# Side-chain chemistry of a minibinder against a bacterial cysteine-rich small domain

A site built from both loops and helices asks two things of a binder. Nonpolar side chains must be covered by surfaces of matching shape, while polar groups that lose their water need new hydrogen-bonding partners. The target here, a bacterial cysteine-rich small domain-containing protein, poses this problem to a 90-residue helical minibinder. All structures and outcomes described are computed predictions, and none has been measured.

Target sequence: MNYKFNQNKNCEFFPCHKMENTENFNCLFCYCPLYMLGNECGGKYKYTAGGIKDCSDCILPHIKDVGYDHIQKKMMEVIEIVRNEHLKEIGEEDKIISLK

Starting binder: QYSYITEEDVKELARIFYNSKNPYEISYLSGKILLLFSDRIKYFVLFAEYAKDYPKKEILKNMLLMTLGFLKEQGYDVTDDDIEKILKIV

Predicted structure:
Amino acid sequence: MNYKFNQNKNCEFFPCHKMENTENFNCLFCYCPLYMLGNECGGKYKYTAGGIKDCSDCILPHIKDVGYDHIQKKMMEVIEIVRNEHLKEIGEEDKIISLK
Amino acid sequence: QYSYITEEDVKELARIFYNSKNPYEISYLSGKILLLFSDRIKYFVLFAEYAKDYPKKEILKNMLLMTLGFLKEQGYDVTDDDIEKILKIV
């Protein structure tokens, strides 16, 4: 099975970002897992006047293979942030490892 | 992994996923699933079971594919059969 690429051609918004070759448009990251990284996601973004991260012009996560590889490389940063927040939630802040 | 979780924790994560319209929160949930489910295919099965009735099936399937695929790429014991079985729940 191919877990690296998926298209929802029945989606009314497909392709929800402008791309020349739509057969390479990957829907797998419709909700981008790197969104929480803010400025460190490596994609194209801007912030609205209200401070909301706007990724409507970002095609990077949707590019077959290239986008997948980018997400895979950055996902460990997401996991580390989530790990530290989880430790705070359960009262184990002393286990947070600062790697700077 | 970093802490023990229960079946009720998995149910709560599924509930948060489907009630969220906040892309930051959805991004965070992806990381939390990867953190907490990493050694436990059974948690992905339970998550899919708890979430299967939500109307945004394609988004749920994409979440499952990307998290299971990531764990497989990282060398966790995730097989193609595991992924297929979980996706059939939804």
């Amino acid at each position: 099975m191919n877990y690296k690429f998926n298209q929802n051609k029945n989606c009314e918004f497909f392709p929800c970002h402008k791309m020349e070759n739509t057969e390479n448009f990957n829907c797998l990251f419709c909700y981008c897992p790197l969104y929480m990284l803010g400025n460190e996601c490596g994609g194209k973004y801007k912030y609205t006047a209200g401070g909301i991260k706007d990724c409507s012009d970002c095609i990077l996560p949707h590019i077959k293979d290239v986008g997948y590889d980018h997400i895979q490389k950055k996902m460990m940063e997401v996991i580390e942030i989530v790990r530290n927040e989880h430790l705070k939630e359960i009262g184990e802040e002393d286990k947070i490892i600062s790697l700077k | 992994q970093y802490s023990y979780i229960t079946e009720e924790d998995v149910k709560e994560l599924a509930r948060i996923f489907y009630n969220s319209k906040n892309p930051y929160e959805i991004s965070y949930l992806s990381g939390k699933i990867l953190l907490l489910f990493s050694d436990r295919i059974k948690y992905f099965v339970l998550f899919a079971e708890y979430a299967k009735d939500y109307p945004k099936k394609e988004i749920l399937k994409n979440m499952l594919l990307m998290t299971l695929g990531f764990l497989k790429e990282q060398g966790y014991d995730v097989t193609d059969d595991d992924i297929e079985k979980i996706l059939k729940i939804v």

In the starting model, binder helix 2 lies against the target's Tyr31 to Met36 segment and the helical surface around Val82. Binder helix 4 runs from the target's N-terminal loop past Leu28 to Met75, and helix 5 covers target Met1. Every mutation is in the binder, and each mutant is compared with the parent sequence, meaning the best design at that point.

## Ile59 to Val and Glu73 to Ser

The predicted grip of this mutant on the target loosens sharply. In the parent, Ile59 rests on target Tyr31, while Glu73 hydrogen-bonds to target Tyr3 and forms a salt bridge with Lys4. Both replacements are shorter, and serine lacks the charge. The mutant cannot be placed with confidence, so lost reach and charge are only possible explanations.

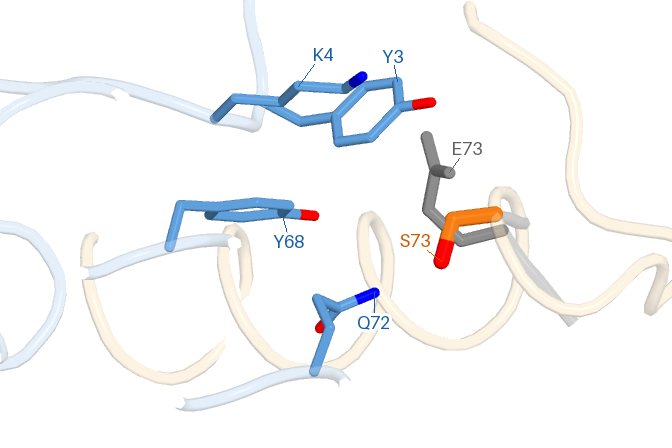
Glu73 to Ser, laid onto the parent's pose near target Tyr3, Lys4, Tyr68 and Gln72, with the old side chain gray, the new one orange and target residues blue. These views use one predicted model apiece and draw its polar contacts as dashes; a bond that most other predictions lack is treated as absent in the text.

## Tyr24 to His, Leu35 to Gln and Ile83 to Ala

Predicted binding shows a large loss relative to the parent sequence. His24 and Ala83 keep their predecessors' partners, but Gln35 leaves target Val82 and His86, lying against Ile79 and Arg83 instead. Binder Lys32 also loses its salt bridge to target Glu89. A polar amide may suit this partly nonpolar patch poorly, although the other mutations could contribute.

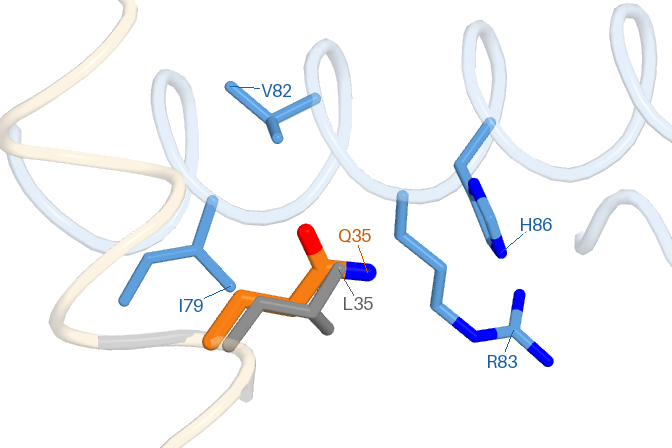
Leu35 to Gln beside target Ile79, Val82, Arg83 and His86.

## Asn19 to Lys and Phe70 to Tyr

If these mutations are made, predicted binding stays put. Position 19, in helix 1, has no lasting contact with the target in either form. Tyr70, in helix 4, gives up target Met76 but retains Gln72, Met75 and Ile79, suggesting that the ring matters more than the added hydroxyl. The parent is kept.

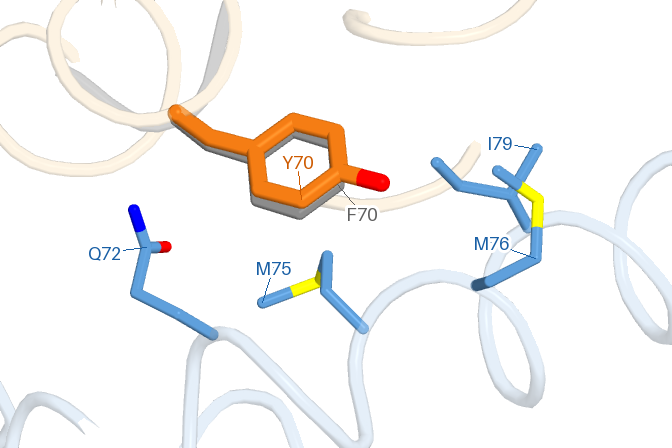
Phe70 to Tyr beside target Gln72, Met75, Met76 and Ile79.

## Tyr2 to Leu and Pro23 to Met

This pair is expected to leave the complex essentially unchanged. Leu2 cannot make the tyrosine's hydrogen bond to target Arg83 and only grazes that residue. Met23 adds target Tyr31 to its contact with Tyr35, while binder Ser27 loses its bond to the Tyr35 backbone. These changes may be minor, or may cancel.

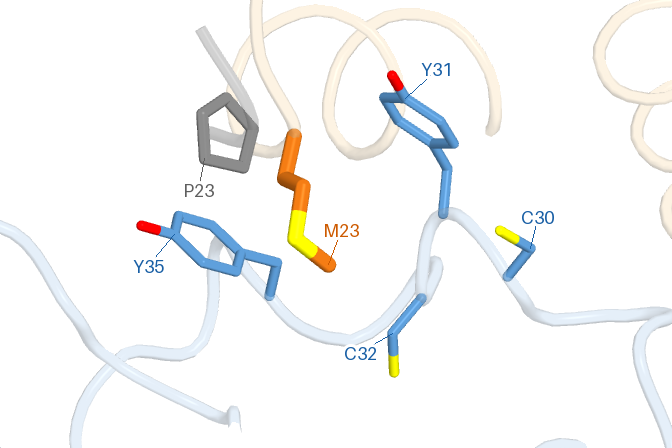
Pro23 to Met beside target Cys30, Tyr31, Cys32 and Tyr35.

## Arg40 to Asp and Met66 to Phe

The modelled grip neither tightens nor loosens. The charge reversal at loop position 40 involves no stable target contact. In helix 4, Phe66 keeps the methionine's partners, target Phe29 and Pro33, and also reaches Leu28, Ile71 and Met75. This hydrophobic pocket appears to accept a ring, but the wider contact brings no net gain here.

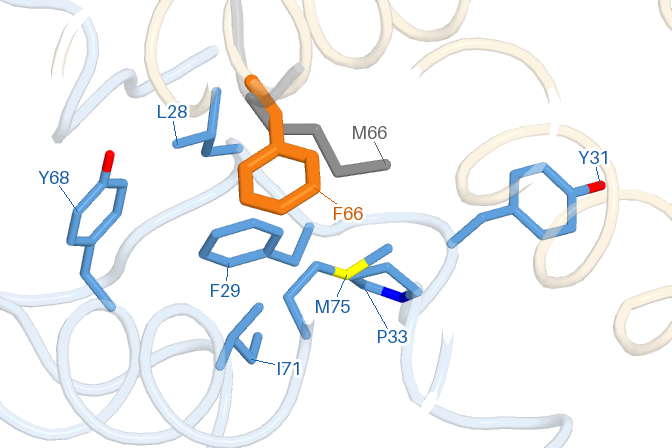
Met66 to Phe among target Leu28, Phe29, Pro33, Ile71 and Met75.

## Pro23 to Ser, Phe70 to Tyr and Glu73 to Asp

The computed result is parity with the parent sequence. Ser23 still touches target Tyr35, and Tyr70 again loses only Met76. Asp73, though shorter than glutamate, preserves the interactions with target Tyr3 and Lys4, and trades contact with Gln72 for a hydrogen bond to Tyr68. Either carboxylate seems able to serve here.

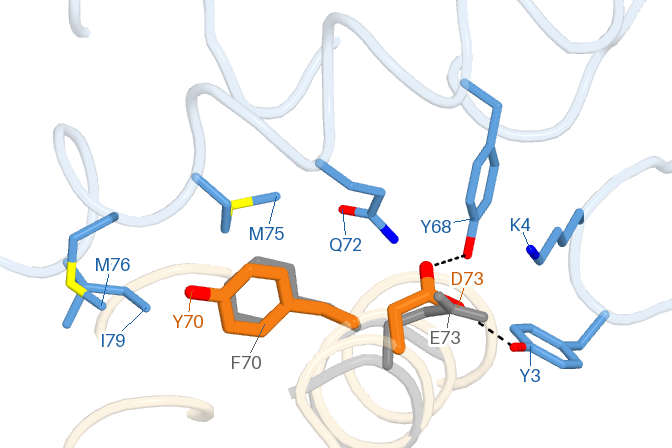
Phe70 to Tyr and Glu73 to Asp near target Tyr3, Lys4, Tyr68, Gln72 and Met75.

## Asp80 to Tyr and Leu87 to Met

With these substitutions, predicted binding goes down steeply. Both original residues belong to helix 5 and lie against target Met1. No reliable pose emerges for the mutant, so the contacts cannot show whether the bulky ring, the lost charge or the methionine is responsible.

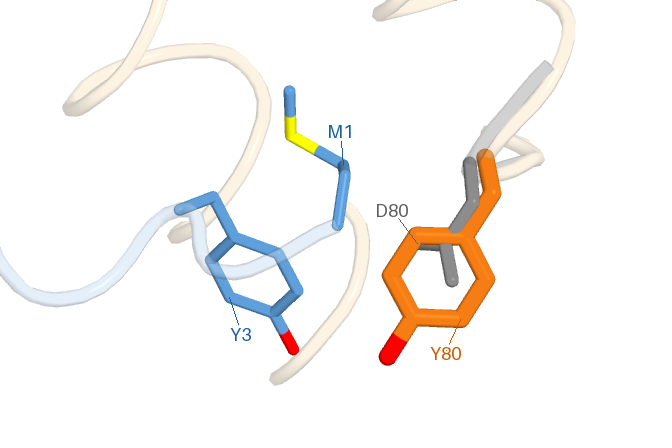
Asp80 to Tyr, laid onto the parent's pose near target Met1 and Tyr3.

## Ile26 to Leu, Ser27 to Val and Leu65 to Ile

These mutations are expected to weaken the complex. Leu26 stays on target Tyr31, and Ile65 loses only Asn6. The clearest change is in helix 2, where Ser27 hydrogen-bonds to the target backbone at Pro33, Tyr35 and Met36. Valine has no hydroxyl and forfeits these bonds, a plausible but unisolated cause.

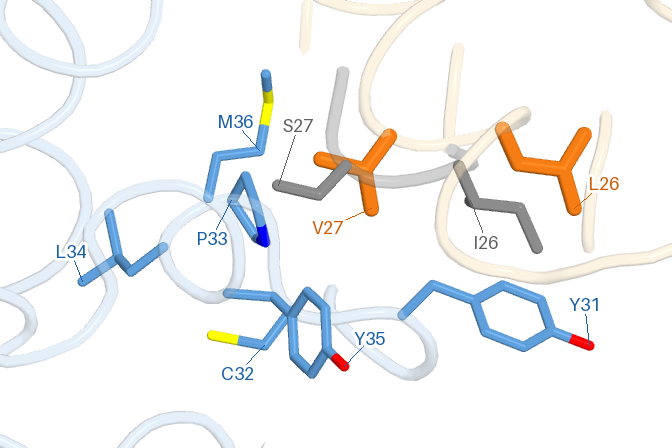
Ser27 to Val and Ile26 to Leu beside target Tyr31, Pro33, Tyr35 and Met36.

## Glu58 to Asn, Glu73 to Arg and Gln74 to Tyr

The predicted grip becomes much looser. In the parent, Glu58 touches target Asn8 and Gln74 merely brushes Met76. Arg73 would replace the salt-bridge partner of target Lys4 with a like charge. Repulsion is a reasonable inference, but the mutant's position on the target is too uncertain to confirm it.

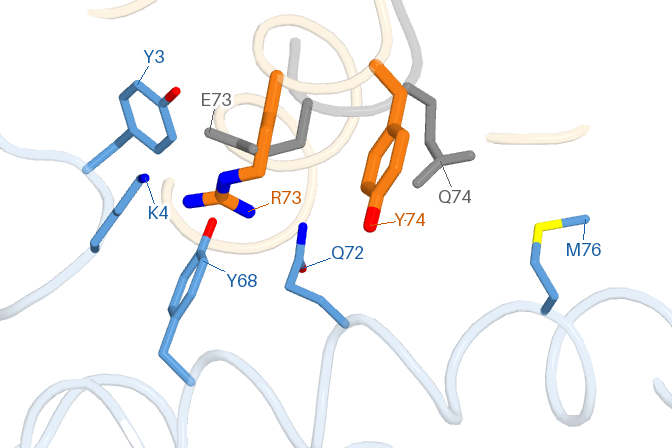
Glu73 to Arg and Gln74 to Tyr, laid onto the parent's pose near target Tyr3, Lys4, Gln72 and Met76.

## Leu35 to Phe and Glu73 to Leu

Modelled binding falls far below that of the parent sequence. Phe35 loses target Val82 and His86 and scarcely reaches Ile79 and Arg83, so hydrophobicity alone seems insufficient at this position. Leu73 rests on target Tyr68 and Gln72 but cannot make the polar links to Tyr3 and Lys4. Either change could account for the loss.

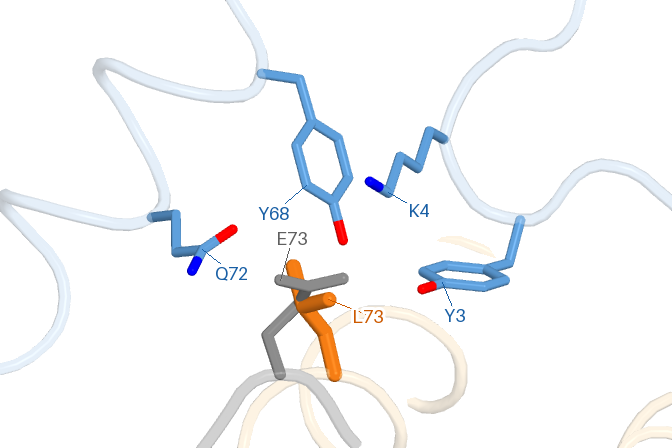
Glu73 to Leu near target Tyr3, Lys4, Tyr68 and Gln72.

## Tyr2 to Arg and Ser27 to Lys

If both are introduced, predicted binding drops heavily. Arg2 loses contact with target Arg83. Lys27 lies against target Tyr31 and Tyr35 without the serine's backbone bonds, and neighbouring binder residues 23, 24 and 28 each shed packing. As with valine, a larger residue seems unable to replace this closely fitted hydroxyl.

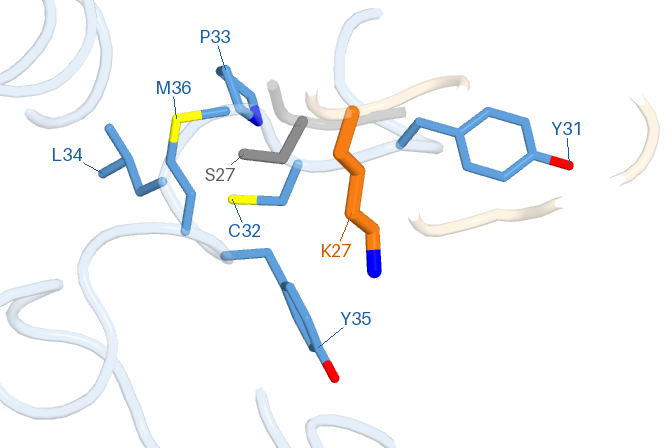
Ser27 to Lys beside target Tyr31, Pro33, Tyr35 and Met36.

## Leu65 to Met, Met66 to Phe and Phe70 to Tyr

No appreciable change in the complex is expected. Met65 keeps target Tyr3 and Leu28 but releases Met1 and Asn6. Phe66 again extends to Ile71 and Met75, now also touching Tyr68, while Tyr70 loses Met76. Helix 4 appears to tolerate this exchange of largely nonpolar contacts without profiting from it.

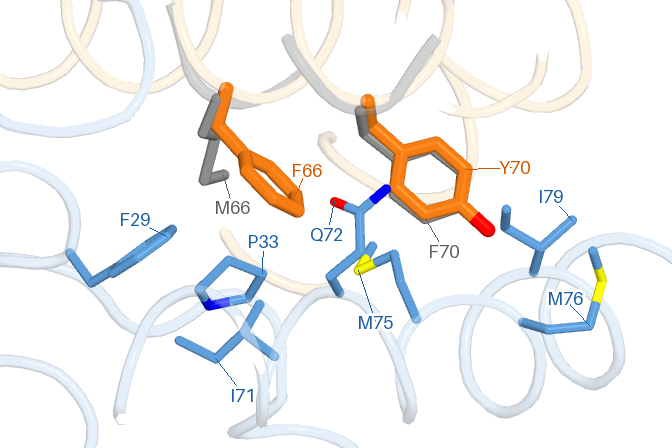
Met66 to Phe and Phe70 to Tyr among target Phe29, Pro33, Ile71, Met75 and Ile79.

## Asn62 to Phe and Leu65 to Phe

The computed grip slackens greatly. The parent's Asn62 hydrogen-bonds to target Asn6 and the Cys27 backbone, and Leu65 sits one helical turn away against Tyr3 and Leu28. Phenylalanine cannot supply those bonds, and the adjacent rings may crowd the target's loops. This remains conjecture, since no dependable pose is obtained.

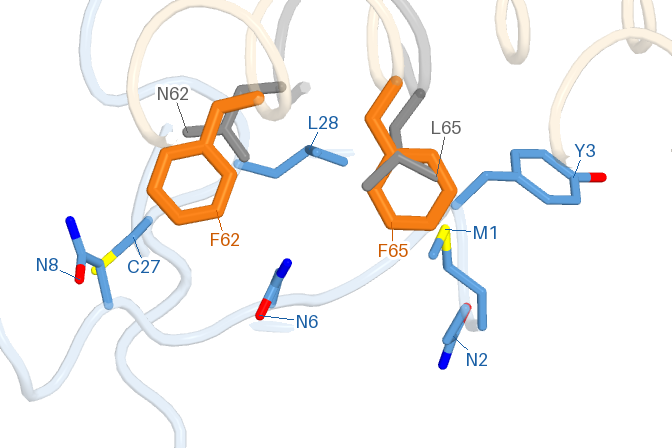
Asn62 to Phe and Leu65 to Phe near target Tyr3, Asn6, Cys27 and Leu28.

## Glu58 to Tyr and Met66 to Phe

Predicted binding shows a gain over the parent sequence. Where Glu58 only touches target Asn8, Tyr58 lies against Asn6, Asn8 and Cys27 and hydrogen-bonds to Asn6 and the Asn8 backbone. A ring bearing a hydroxyl can both cover a polar loop and bond to it. Phe66 again adds target Ile71 and Met75. Its earlier appearances gave no gain, which points toward Tyr58, though the two may cooperate. Both mutations enter the new parent sequence.

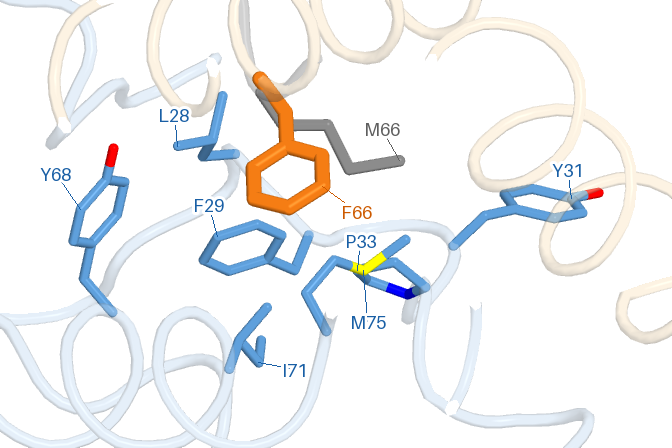
Met66 to Phe among target Phe29, Pro33, Ile71 and Met75.

## Leu65 to Lys and Glu73 to Asp

If these are added to the new parent, predicted binding holds level. Lys65 keeps target Tyr3 and Leu28 and hydrogen-bonds to the backbone of Asn2 and Phe5. Asp73 again picks up target Tyr68. Lost packing, including binder Leu34 on target Met75 and Phe66 on target Ile71, may offset the new bonds. Neither mutation is retained.

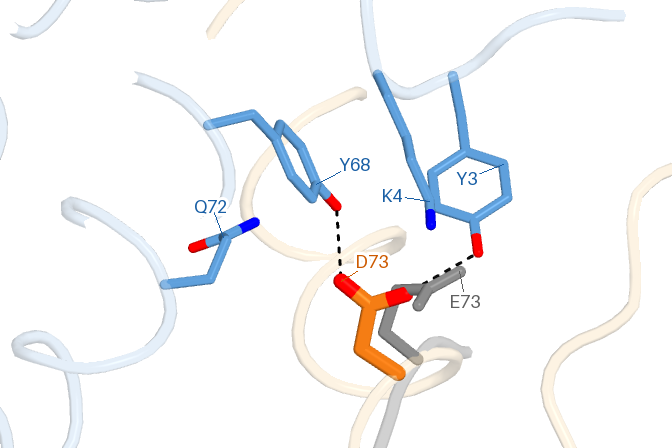
Glu73 to Asp near target Tyr3, Lys4, Tyr68 and Gln72.

## Tyr58 to Met and Phe66 to Ser

A weaker complex is expected from this pair. Met58 touches target Asn8, Cys11 and Cys30 but lacks the tyrosine's hydrogen bonds. Ser66 bonds to target Tyr31 yet withdraws from Pro33, Ile71 and Met75, probably leaving the pocket underfilled. The two effects cannot be separated.

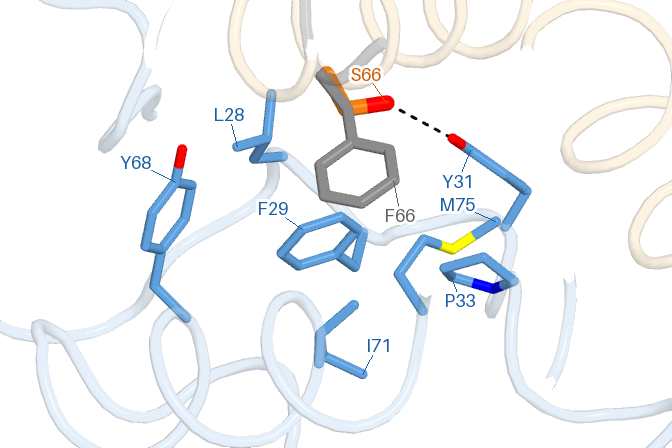
Phe66 to Ser among target Phe29, Tyr31, Pro33, Ile71 and Met75.

## Ile26 to Phe and Ile59 to Tyr

The predicted grip is about as firm as the parent's. Phe26 keeps the contact with target Tyr31, while Tyr59 moves from Tyr31 to Cys30. Binder Asn62 gains a bond to the target's Leu28 backbone as Tyr58 loses its bond to Asn8. The rings seem to be accommodated without net benefit, and the parent stands.

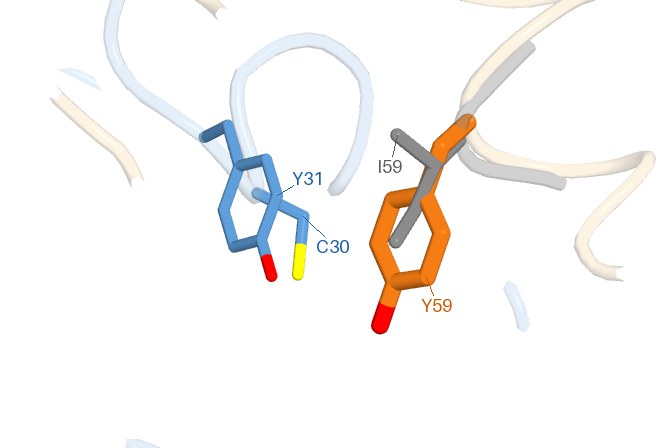
Ile59 to Tyr beside target Cys30 and Tyr31.

## Gln1 to Tyr, Pro23 to Ser and Leu36 to Ile

The computed outcome is a large loss against the parent sequence. Tyr1 newly touches target Arg83 and His86, Ser23 keeps Tyr35 but not Tyr31, and Ile36 leaves His86. Binder Leu35 also leaves His86, and the bridge from binder Lys32 to target Glu89 breaks. Since Ser23 was tolerated earlier, disturbance around the end of helix 2 is the likelier cause.

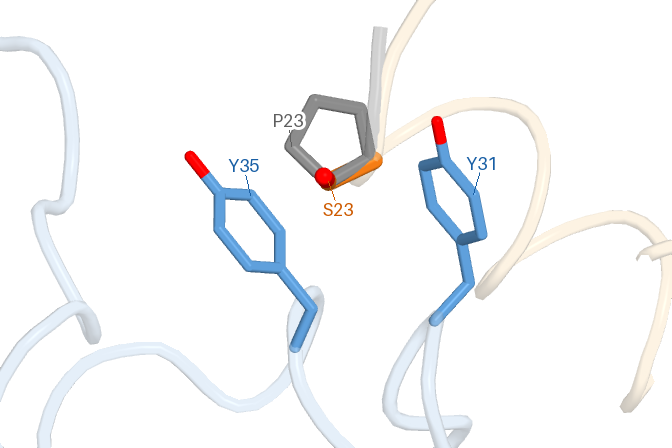
Pro23 to Ser beside target Tyr31 and Tyr35.

## Ile26 to Phe, Leu65 to Gln and Glu73 to Asp

If these mutations are combined, predicted binding goes up. Gln65 preserves the packing on target Tyr3 and Leu28, while its amide bonds to Asn6 and the Tyr3 backbone. Asp73 engages target Tyr3, Lys4 and Tyr68. Phe26 stays on target Tyr31, which gains a hydrogen bond from binder Lys56. Phe26 and Asp73 have previously appeared only in neutral mutants, so Gln65 may be decisive, but no mutant isolates it. All three are carried forward.

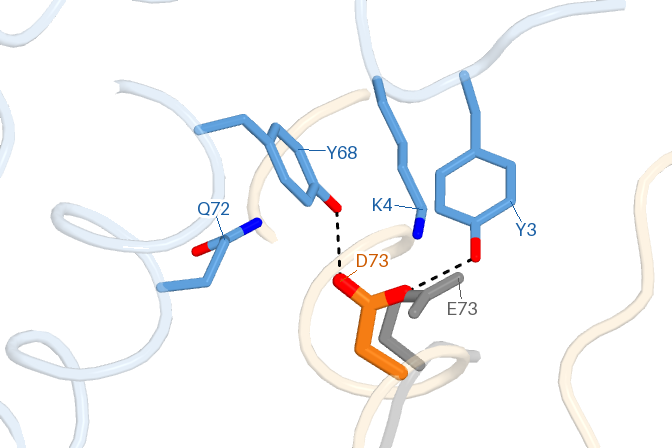
Glu73 to Asp near target Tyr3, Lys4, Tyr68 and Gln72.

## What the target asks of a binder

The best design carries Ile26 to Phe, Glu58 to Tyr, Leu65 to Gln, Met66 to Phe and Glu73 to Asp. It is predicted to bind better than the starting binder, with a confidently modelled interface.

Final binder: QYSYITEEDVKELARIFYNSKNPYEFSYLSGKILLLFSDRIKYFVLFAEYAKDYPKKYILKNMLQFTLGFLKDQGYDVTDDDIEKILKIV

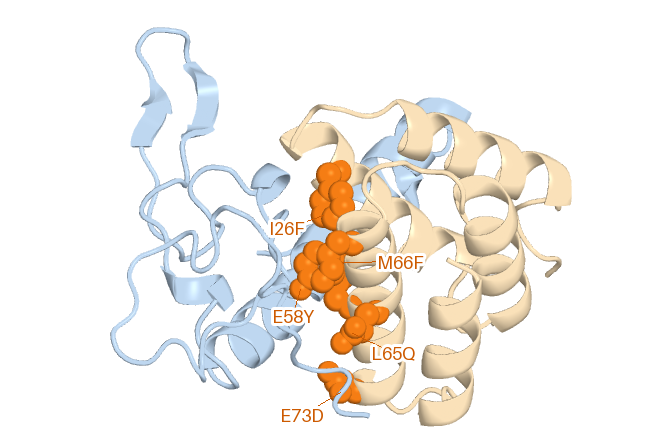
The final complex, with the target pale blue, the binder pale orange and the side chains that differ from the start shown as orange spheres.

Along helix 4, the predictions favor side chains that both pack and hydrogen-bond against the target's N-terminal loop, namely Tyr58, Asn62 and Gln65. They favor a carboxylate at 73 facing target Lys4, a large nonpolar residue at 66 over target Phe29 and Pro33, and an aromatic ring at 70 against target Met75 and Ile79. In helix 2 they favor the small hydroxyl of Ser27 against the target backbone, Leu35 on target Val82 and His86, and Lys32 paired with target Glu89.

Because mutations are tested in groups, the warnings are also inferences. The predictions disfavor removing the acid at 73, enlarging Ser27, replacing Leu35, placing rings at both 62 and 65, and altering the helix 5 residues that cover target Met1. Additional contact alone often brings no predicted gain, whereas both improvements add hydrogen bonds to the target's N-terminal loop while keeping the hydrophobic pocket filled.